Substitutions in a minibinder against a bacterial CRM domain

The starting design was a helical minibinder of 93 residues with no settled position on its target, a bacterial CRM domain-containing protein. No contact could therefore be reliably assigned to any of its side chains.

Target sequence: MLTGKQKRFLRAQANVLRPLMQIGKNELTDNFLKQLLPALEKRELIKISILQNTDLTPKQVAQWLVDQNLDLEVPQTIGHSLLVYRPASKEKYQVISKKVQAI

Starting design: GNEELVQELIDLAKNPNSSPEEIYAQIQKAEAADPDDDFDEAEDALYDYAEDLINNGSRSEKKKAGKALKKAFLKLAKKRDPSFLELAEAISQ

A model of the two together, with the target as the first chain:
Amino acid sequence: MLTGKQKRFLRAQANVLRPLMQIGKNELTDNFLKQLLPALEKRELIKISILQNTDLTPKQVAQWLVDQNLDLEVPQTIGHSLLVYRPASKEKYQVISKKVQAI
Amino acid sequence: GNEELVQELIDLAKNPNSSPEEIYAQIQKAEAADPDDDFDEAEDALYDYAEDLINNGSRSEKKKAGKALKKAFLKLAKKRDPSFLELAEAISQ
Repeated sequence: MLTGKQKRFLRAQANVLRPLMQIGKNELTDNFLKQLLPALEKRELIKISILQNTDLTPKQVAQWLVDQNLDLEVPQTIGHSLLVYRPASKEKYQVISKKVQAI
Repeated sequence: GNEELVQELIDLAKNPNSSPEEIYAQIQKAEAADPDDDFDEAEDALYDYAEDLINNGSRSEKKKAGKALKKAFLKLAKKRDPSFLELAEAISQ
């Protein structure tokens, strides 16, 4: 579980991120996770946009992601955008997560 | 942290007549009052309030709070905590 300082660090990293993935109507699915998890393994921190074709709120998406029990964290939801964090399992990709652990 | 100082900060943020300088000064007061350098509670509470306002606030609520809060967040982002930058940009949306 992230501390307040760790969440603020991750949010600061997001300032230069553009949405890498989009989520729309009926896309809270295992297929979305199959796309999301490999991207998170390489990047650890991804910005996702919620398409206008759905009534899903960022809070609902965040709760669904956390409920998957896959070590997913959502340190930021702003407007139609959310920030998703998962520490990489492979040490080669542990860049942001090593900085988070040092906080 | 001092829960009373944090609540005063939130009250300032909600008040449409607050200046950015008043909001920033209250953050500094909460920071100074925390002897363990643990002023994170004040910043976390302010961040959470602003995030909720952006995501769930009425147009009137956002308009009333937004100008002073945006300026305070830009000052916070520059001087102390860059995580407030996206909040500052989102308030004017």

Every structure and outcome here reflects a computed view of the interface, and none was measured in a laboratory. Each design carried one substitution in the binder and was compared with the parent sequence, meaning the best design up to that point.

1. The substitution p.Pro82Ala replaced a proline in helix 5 of the binder that had no assignable partner on the target. Due to this change, the predicted interaction was undermined. The design still had no settled position, so contacts could not explain the loss. Proline restricts the backbone, and alanine may have loosened a useful local shape.

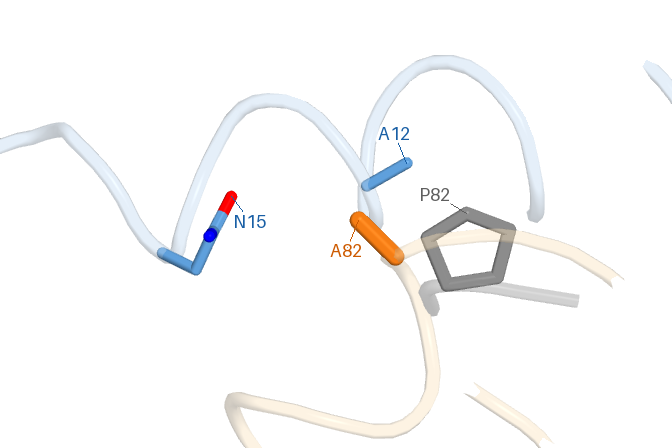
Binder p.Pro82Ala is shown with target Ala12 and Asn15, with the old side chain in gray, the new one in orange and target residues in blue. Only one of the repeated predictions is pictured each time, with dashes for its possible hydrogen bonds; the text goes by what most predictions agree on, which may be fewer bonds.

2. In p.Leu87Met, a branched hydrophobic side chain in helix 5, also without a defined partner, became a longer, more flexible one. The computed estimate was that this weakened binding. The placement remained uncertain, so a preference for the shape of leucine could only be suspected.

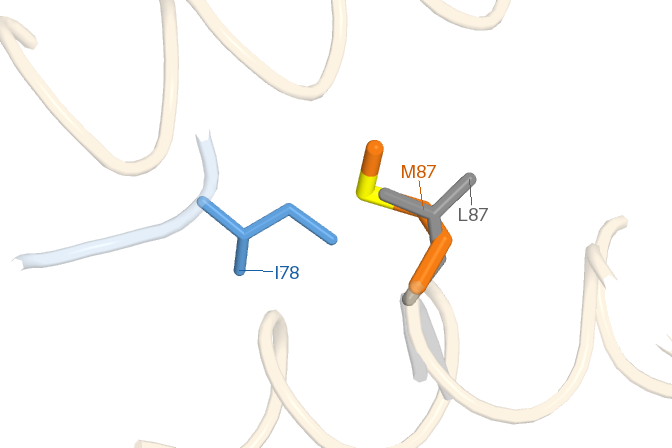
Binder p.Leu87Met is shown with target Ile78.

3. The substitution p.Glu51Ala cut an acidic side chain in helix 3, whose contacts were unknown, back to a methyl group. If alanine was introduced here, binding was expected to weaken. No dependable arrangement emerged to show why, although the loss of a group able to accept hydrogen bonds was one possibility.

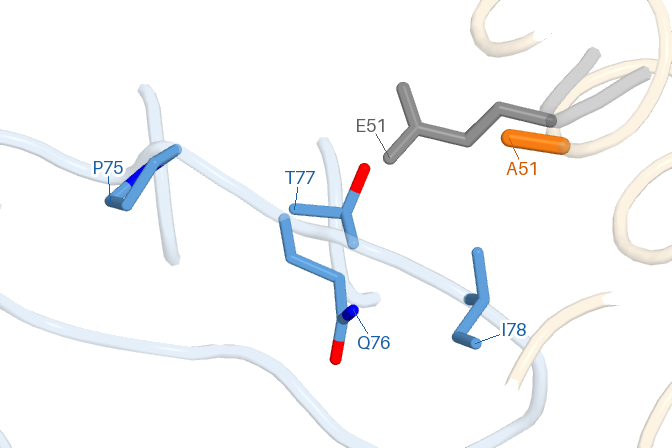
Binder p.Glu51Ala is shown with target Pro75, Gln76, Thr77 and Ile78.

4. One turn along helix 3, p.Asn55Asp exchanged a neutral amide with no established contacts for a carboxylate of similar size. The variant showed reduced predicted binding, and it again lacked a clear position. Aspartate adds a negative charge and gives up the side chain's hydrogen bond donor, and either change could have mattered.

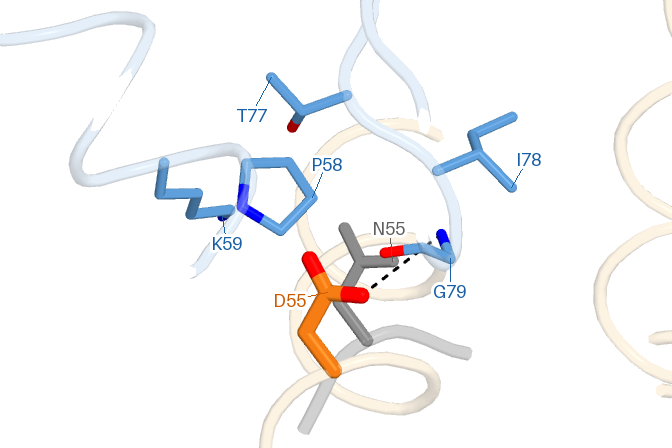
Binder p.Asn55Asp is shown with target Pro58, Lys59, Thr77, Ile78 and Gly79.

5. The substitution p.Leu87Thr put a small polar residue in place of the helix 5 leucine, whose partners were still undefined. Due to the threonine, the modelled interaction was weakened, with no reliable contacts to interpret. Since methionine had also fared worse, the position seemed to prefer leucine's particular combination of shape and hydrophobicity.

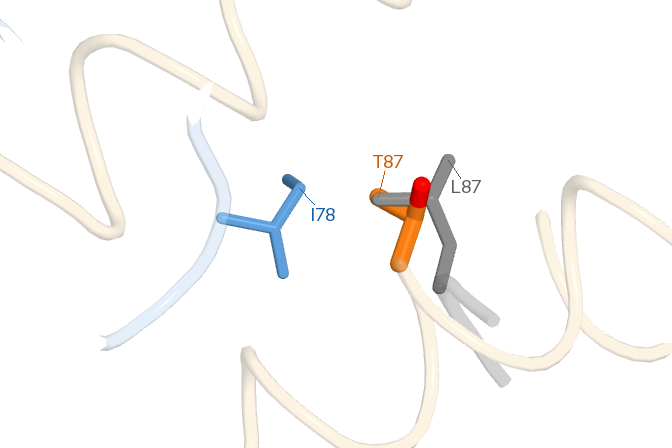
Binder p.Leu87Thr is shown with target Ile78.

6. In helix 3, p.Tyr47Phe removed the hydroxyl from a tyrosine with no known partner and kept its aromatic ring. The prediction was that this weakened binding. That suggested a role for the hydroxyl, though the uncertain placement could not reveal one. The starting design remained the parent sequence.

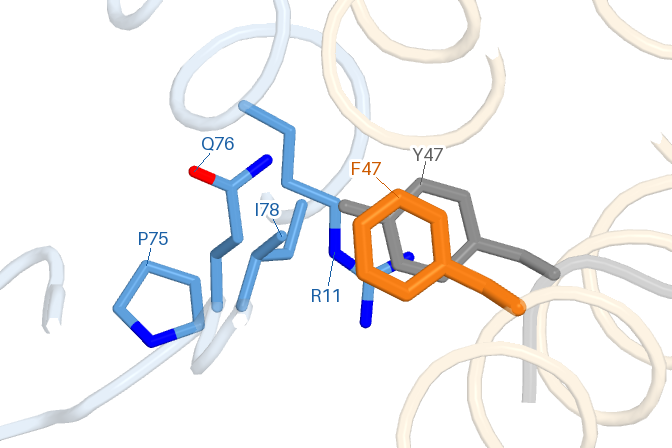
Binder p.Tyr47Phe is shown with target Arg11, Pro75, Gln76 and Ile78.

7. The substitution p.Glu86Ala shortened and neutralized a helix 5 side chain that had no assignable contacts. If alanine was introduced here, binding was predicted to improve. The binder now took up a defined position, with Ala86 lightly brushing target Asn15, Gln76 and Ile78. Such slight contact suggested that the benefit came from removing a long, charged side chain, which may have kept the helix from approaching this uncharged patch. This design became the parent sequence.

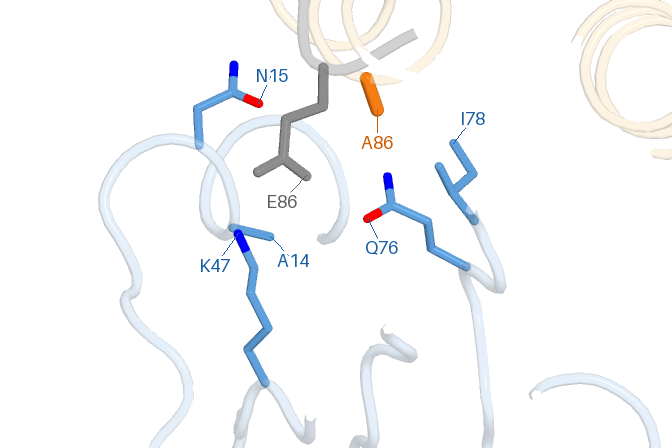
Binder p.Glu86Ala is shown with target Ala14, Asn15, Lys47, Gln76 and Ile78.

8. In p.Phe39Lys, a positively charged side chain replaced a helix 3 ring that had only grazed target Arg8. The variant showed essentially unchanged predicted binding and was not kept. Lys39 made no lasting contact with the target, but binder Asp40 now rested against Arg8, and binder Glu43 formed a salt bridge with that arginine. These gains may have been offset by the lost ring or by added positive charge near a basic surface.

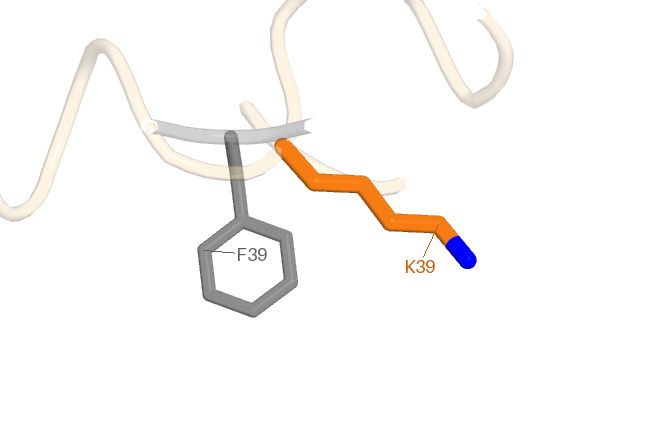
Binder p.Phe39Lys is shown with the parent overlaid on the new pose and no target residue near enough to draw.

9. The substitution p.Asp40Ser removed a helix 3 carboxylate that had formed a salt bridge with target Lys7. Despite this change, the modelled interaction was essentially undisturbed, and the parent sequence kept its aspartate. Ser40 made only glancing contact with target Arg8. The bridge to Lys7 apparently contributed little, as often happens when water competes for exposed charges.

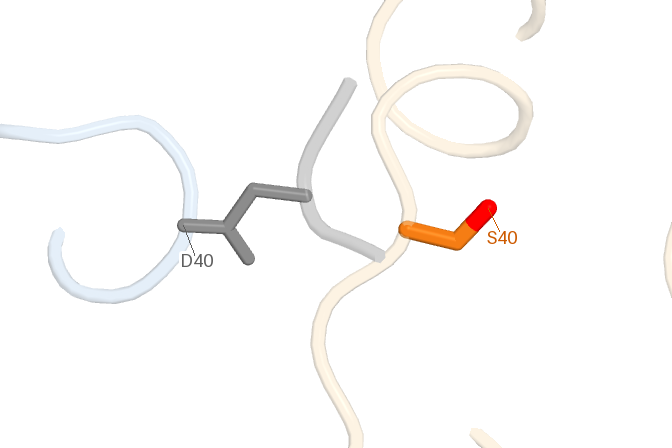
Binder p.Asp40Ser is shown with the parent overlaid on the new pose and no target residue within drawing range.

10. In p.Ala86Val, two methyl groups were added to the residue that had brushed target Asn15, Gln76 and Ile78. The computed estimate was that this weakened binding greatly, and the binder lost its defined position altogether. Both charged glutamate and nonpolar valine had now fared worse than alanine, which suggested that room at this spot was limited. Valine also branches next to the backbone and suits helices less well. Ala86 was retained.

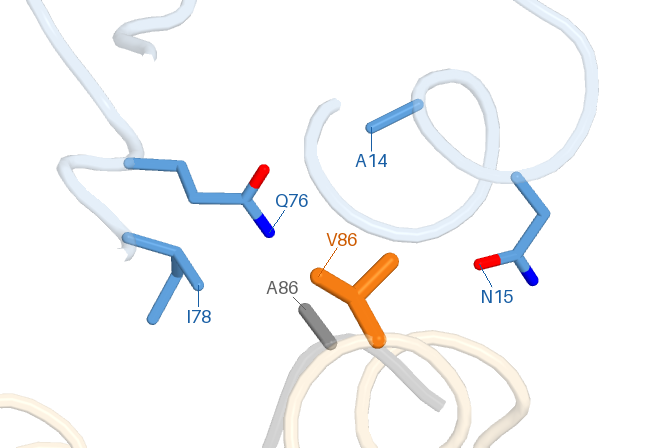
Binder p.Ala86Val is shown with target Ala14, Asn15, Gln76 and Ile78.

11. The substitution p.Asp34Thr neutralized a binder loop residue that had no persistent contact with the target. If threonine was introduced there, binding was expected to improve. Thr34 made no lasting contact either, although binder Asp40 gained packing against target Arg8. The loop may have subtly repositioned helix 3, but the same packing had appeared in design 8 without benefit, so the contacts did not fully explain the result. The substitution joined p.Glu86Ala in the parent sequence.

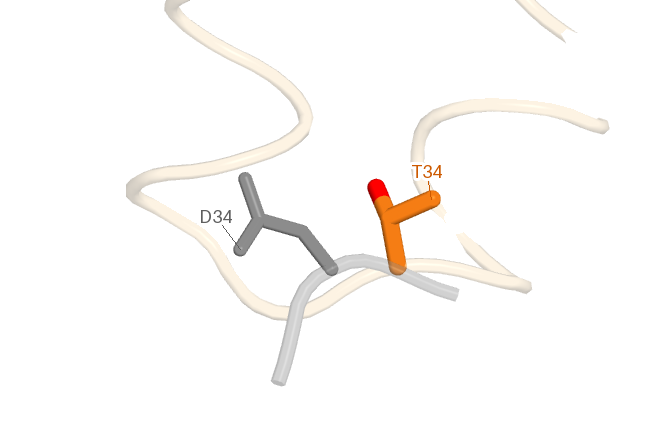
Binder p.Asp34Thr is shown with the parent overlaid on the new pose and no target residue close enough to appear.

12. In p.Glu43Leu, a hydrophobic side chain replaced a helix 3 glutamate that had just reached target Arg8. The variant showed improved predicted binding and became the parent sequence. Leu43 touched Arg8 only lightly too, so the contacts offered no clear explanation. Leucine may have stabilized the helix or eased repulsion among the binder's neighbouring acidic residues, including Asp40 and Asp44.

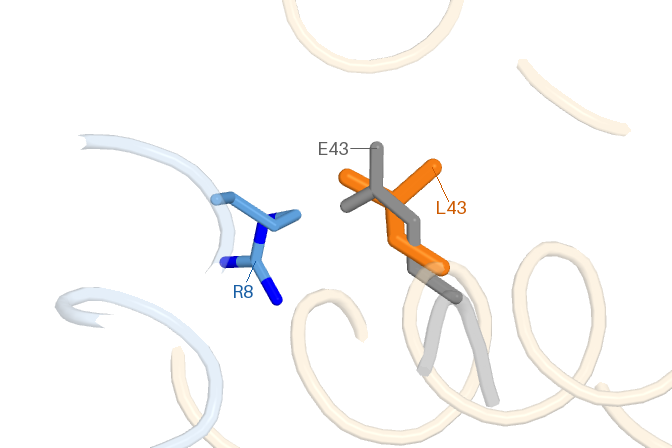
Binder p.Glu43Leu is shown with target Arg8.

13. The substitution p.Pro82Ala was tried again, now in a parent sequence where Pro82 made a backbone hydrogen bond to target Asn15. With this change, the predicted interaction stayed about the same, and proline was retained. Ala82 made the same bond, consistent with a contact that did not need the proline ring. The contrast with design 1 showed that a substitution's computed effect could depend on the rest of the sequence.

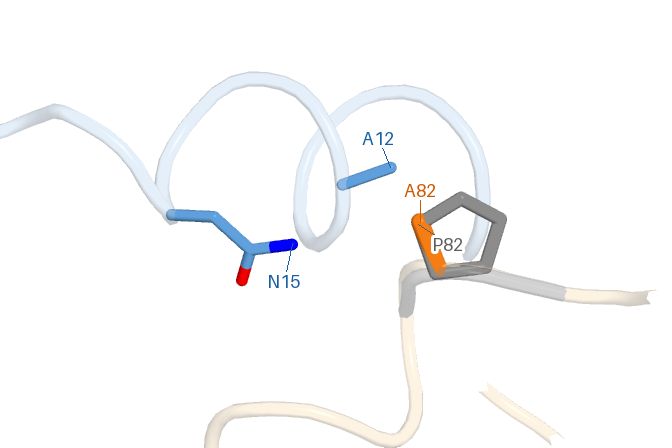
Binder p.Pro82Ala is shown in the later parent sequence with target Ala12 and Asn15.

14. In p.Glu51Leu, a nonpolar residue replaced the helix 3 glutamate that had lain against target Thr77 and hydrogen bonded to its backbone. The prediction was that this weakened binding severely, and the design was set aside. Leu51 packed against target Ile78 instead. A carboxylate can accept a hydrogen bond from an exposed backbone NH on a strand, whereas a leucine side chain cannot, and the new hydrophobic contact apparently fell far short of compensating.

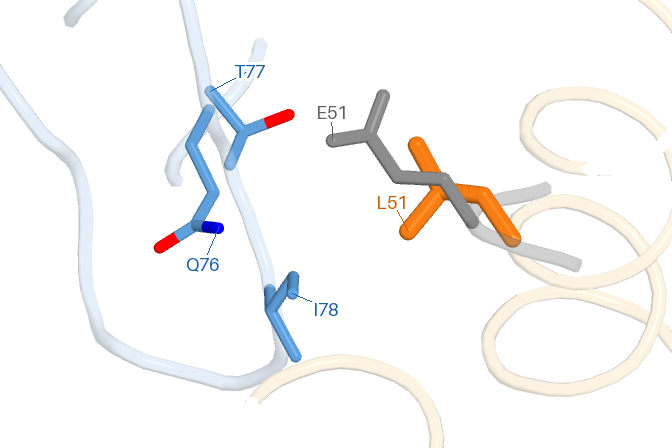
Binder p.Glu51Leu is shown with target Gln76, Thr77 and Ile78.

15. The substitution p.Glu51Ile placed a differently branched hydrophobic residue where glutamate had packed against target Thr77 and bonded to its backbone. If isoleucine was introduced, binding was predicted to weaken greatly. Ile51 rested against target Ile78, and binder Tyr47 gained a hydrogen bond to target Arg11, but these did not make up the loss. Alanine, leucine and isoleucine had all fared worse than glutamate, pointing to the missing carboxylate as their likely common fault. Glu51 stayed.

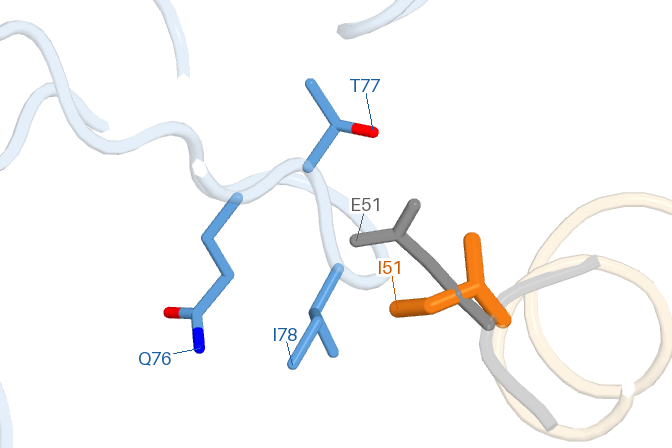
Binder p.Glu51Ile is shown with target Gln76, Thr77 and Ile78.

16. In p.Asp44Phe, an aromatic ring replaced a helix 3 aspartate that had formed a salt bridge with target Arg8. The variant showed improved predicted binding and was carried forward. Phe44 lay against target Gly4, Lys5 and Arg8. Glycine leaves an open patch on a helix, and lysine and arginine have long hydrocarbon stems, so together they probably offered a good seat for the ring. The surrounding contacts shifted too. Binder Asp37 took over a salt bridge to Lys5 from binder Asp40, which also lost its packing against Lys5 and Arg8. Binder Asp81 settled against Arg8, while binder Arg80 came close to that same arginine, a potentially repulsive pairing. The gain may have reflected this whole rearrangement.

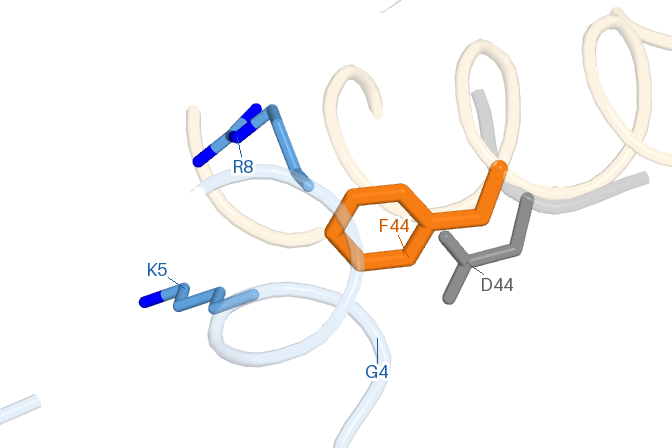
Binder p.Asp44Phe is shown with target Gly4, Lys5 and Arg8.

The best design overall was p.Asp34Thr + p.Glu43Leu + p.Asp44Phe + p.Glu86Ala. Its predicted binding was far better than that of the starting design, and its interface was modelled with confidence.

Final design: GNEELVQELIDLAKNPNSSPEEIYAQIQKAEAATPDDDFDEALFALYDYAEDLINNGSRSEKKKAGKALKKAFLKLAKKRDPSFLALAEAISQ

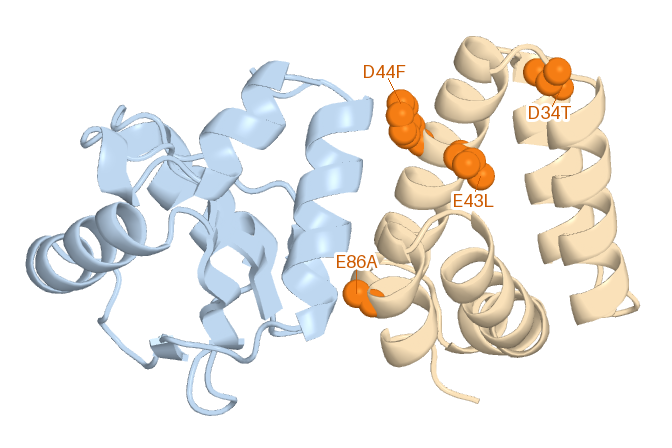
The whole final complex is shown with the target in pale blue, the binder in pale orange and the side chains that differ from the start as orange spheres.

Taken together, the predictions favored a binder that used helices 3 and 5 to span two neighbouring target surfaces. The first was the largely basic helical face running from Gly4 to Asn15. Here they favored an aromatic ring at binder position 44, lying over target Gly4, Lys5 and Arg8. Beside it, binder Asp37 and Asp40 formed salt bridges with Lys5 and Arg8 respectively, although serine had been tolerated at position 40 in an earlier parent. Binder Asp81 and Ser83 also packed against Arg8, and binder Tyr47 and Ser83 against target Arg11. Target Asn15 was met by binder Leu85 and the backbone of Pro82.

The second surface was the target strand from Gln76 to Ile78, with the loop residue Gly79, and here the predictions mainly favored hydrogen bonding side chains. Binder Tyr47 bonded to Gln76, binder Glu51 to the backbone of Thr77, and binder Asn55 to the backbones of Thr77 and Gly79, while binder Leu87 supplied hydrophobic packing against Ile78. The case was strongest for glutamate at 51, since positions 47, 55 and 87 had been varied only before the binder had a defined position.

The predictions also favored a small alanine at binder position 86 and, for less clear reasons, threonine at 34 and leucine at 43. They argued against phenylalanine at 47, aspartate at 55, and methionine or threonine at 87. Above all, they argued against added bulk at position 86 and against trading the hydrogen bond of Glu51 for hydrophobic contact.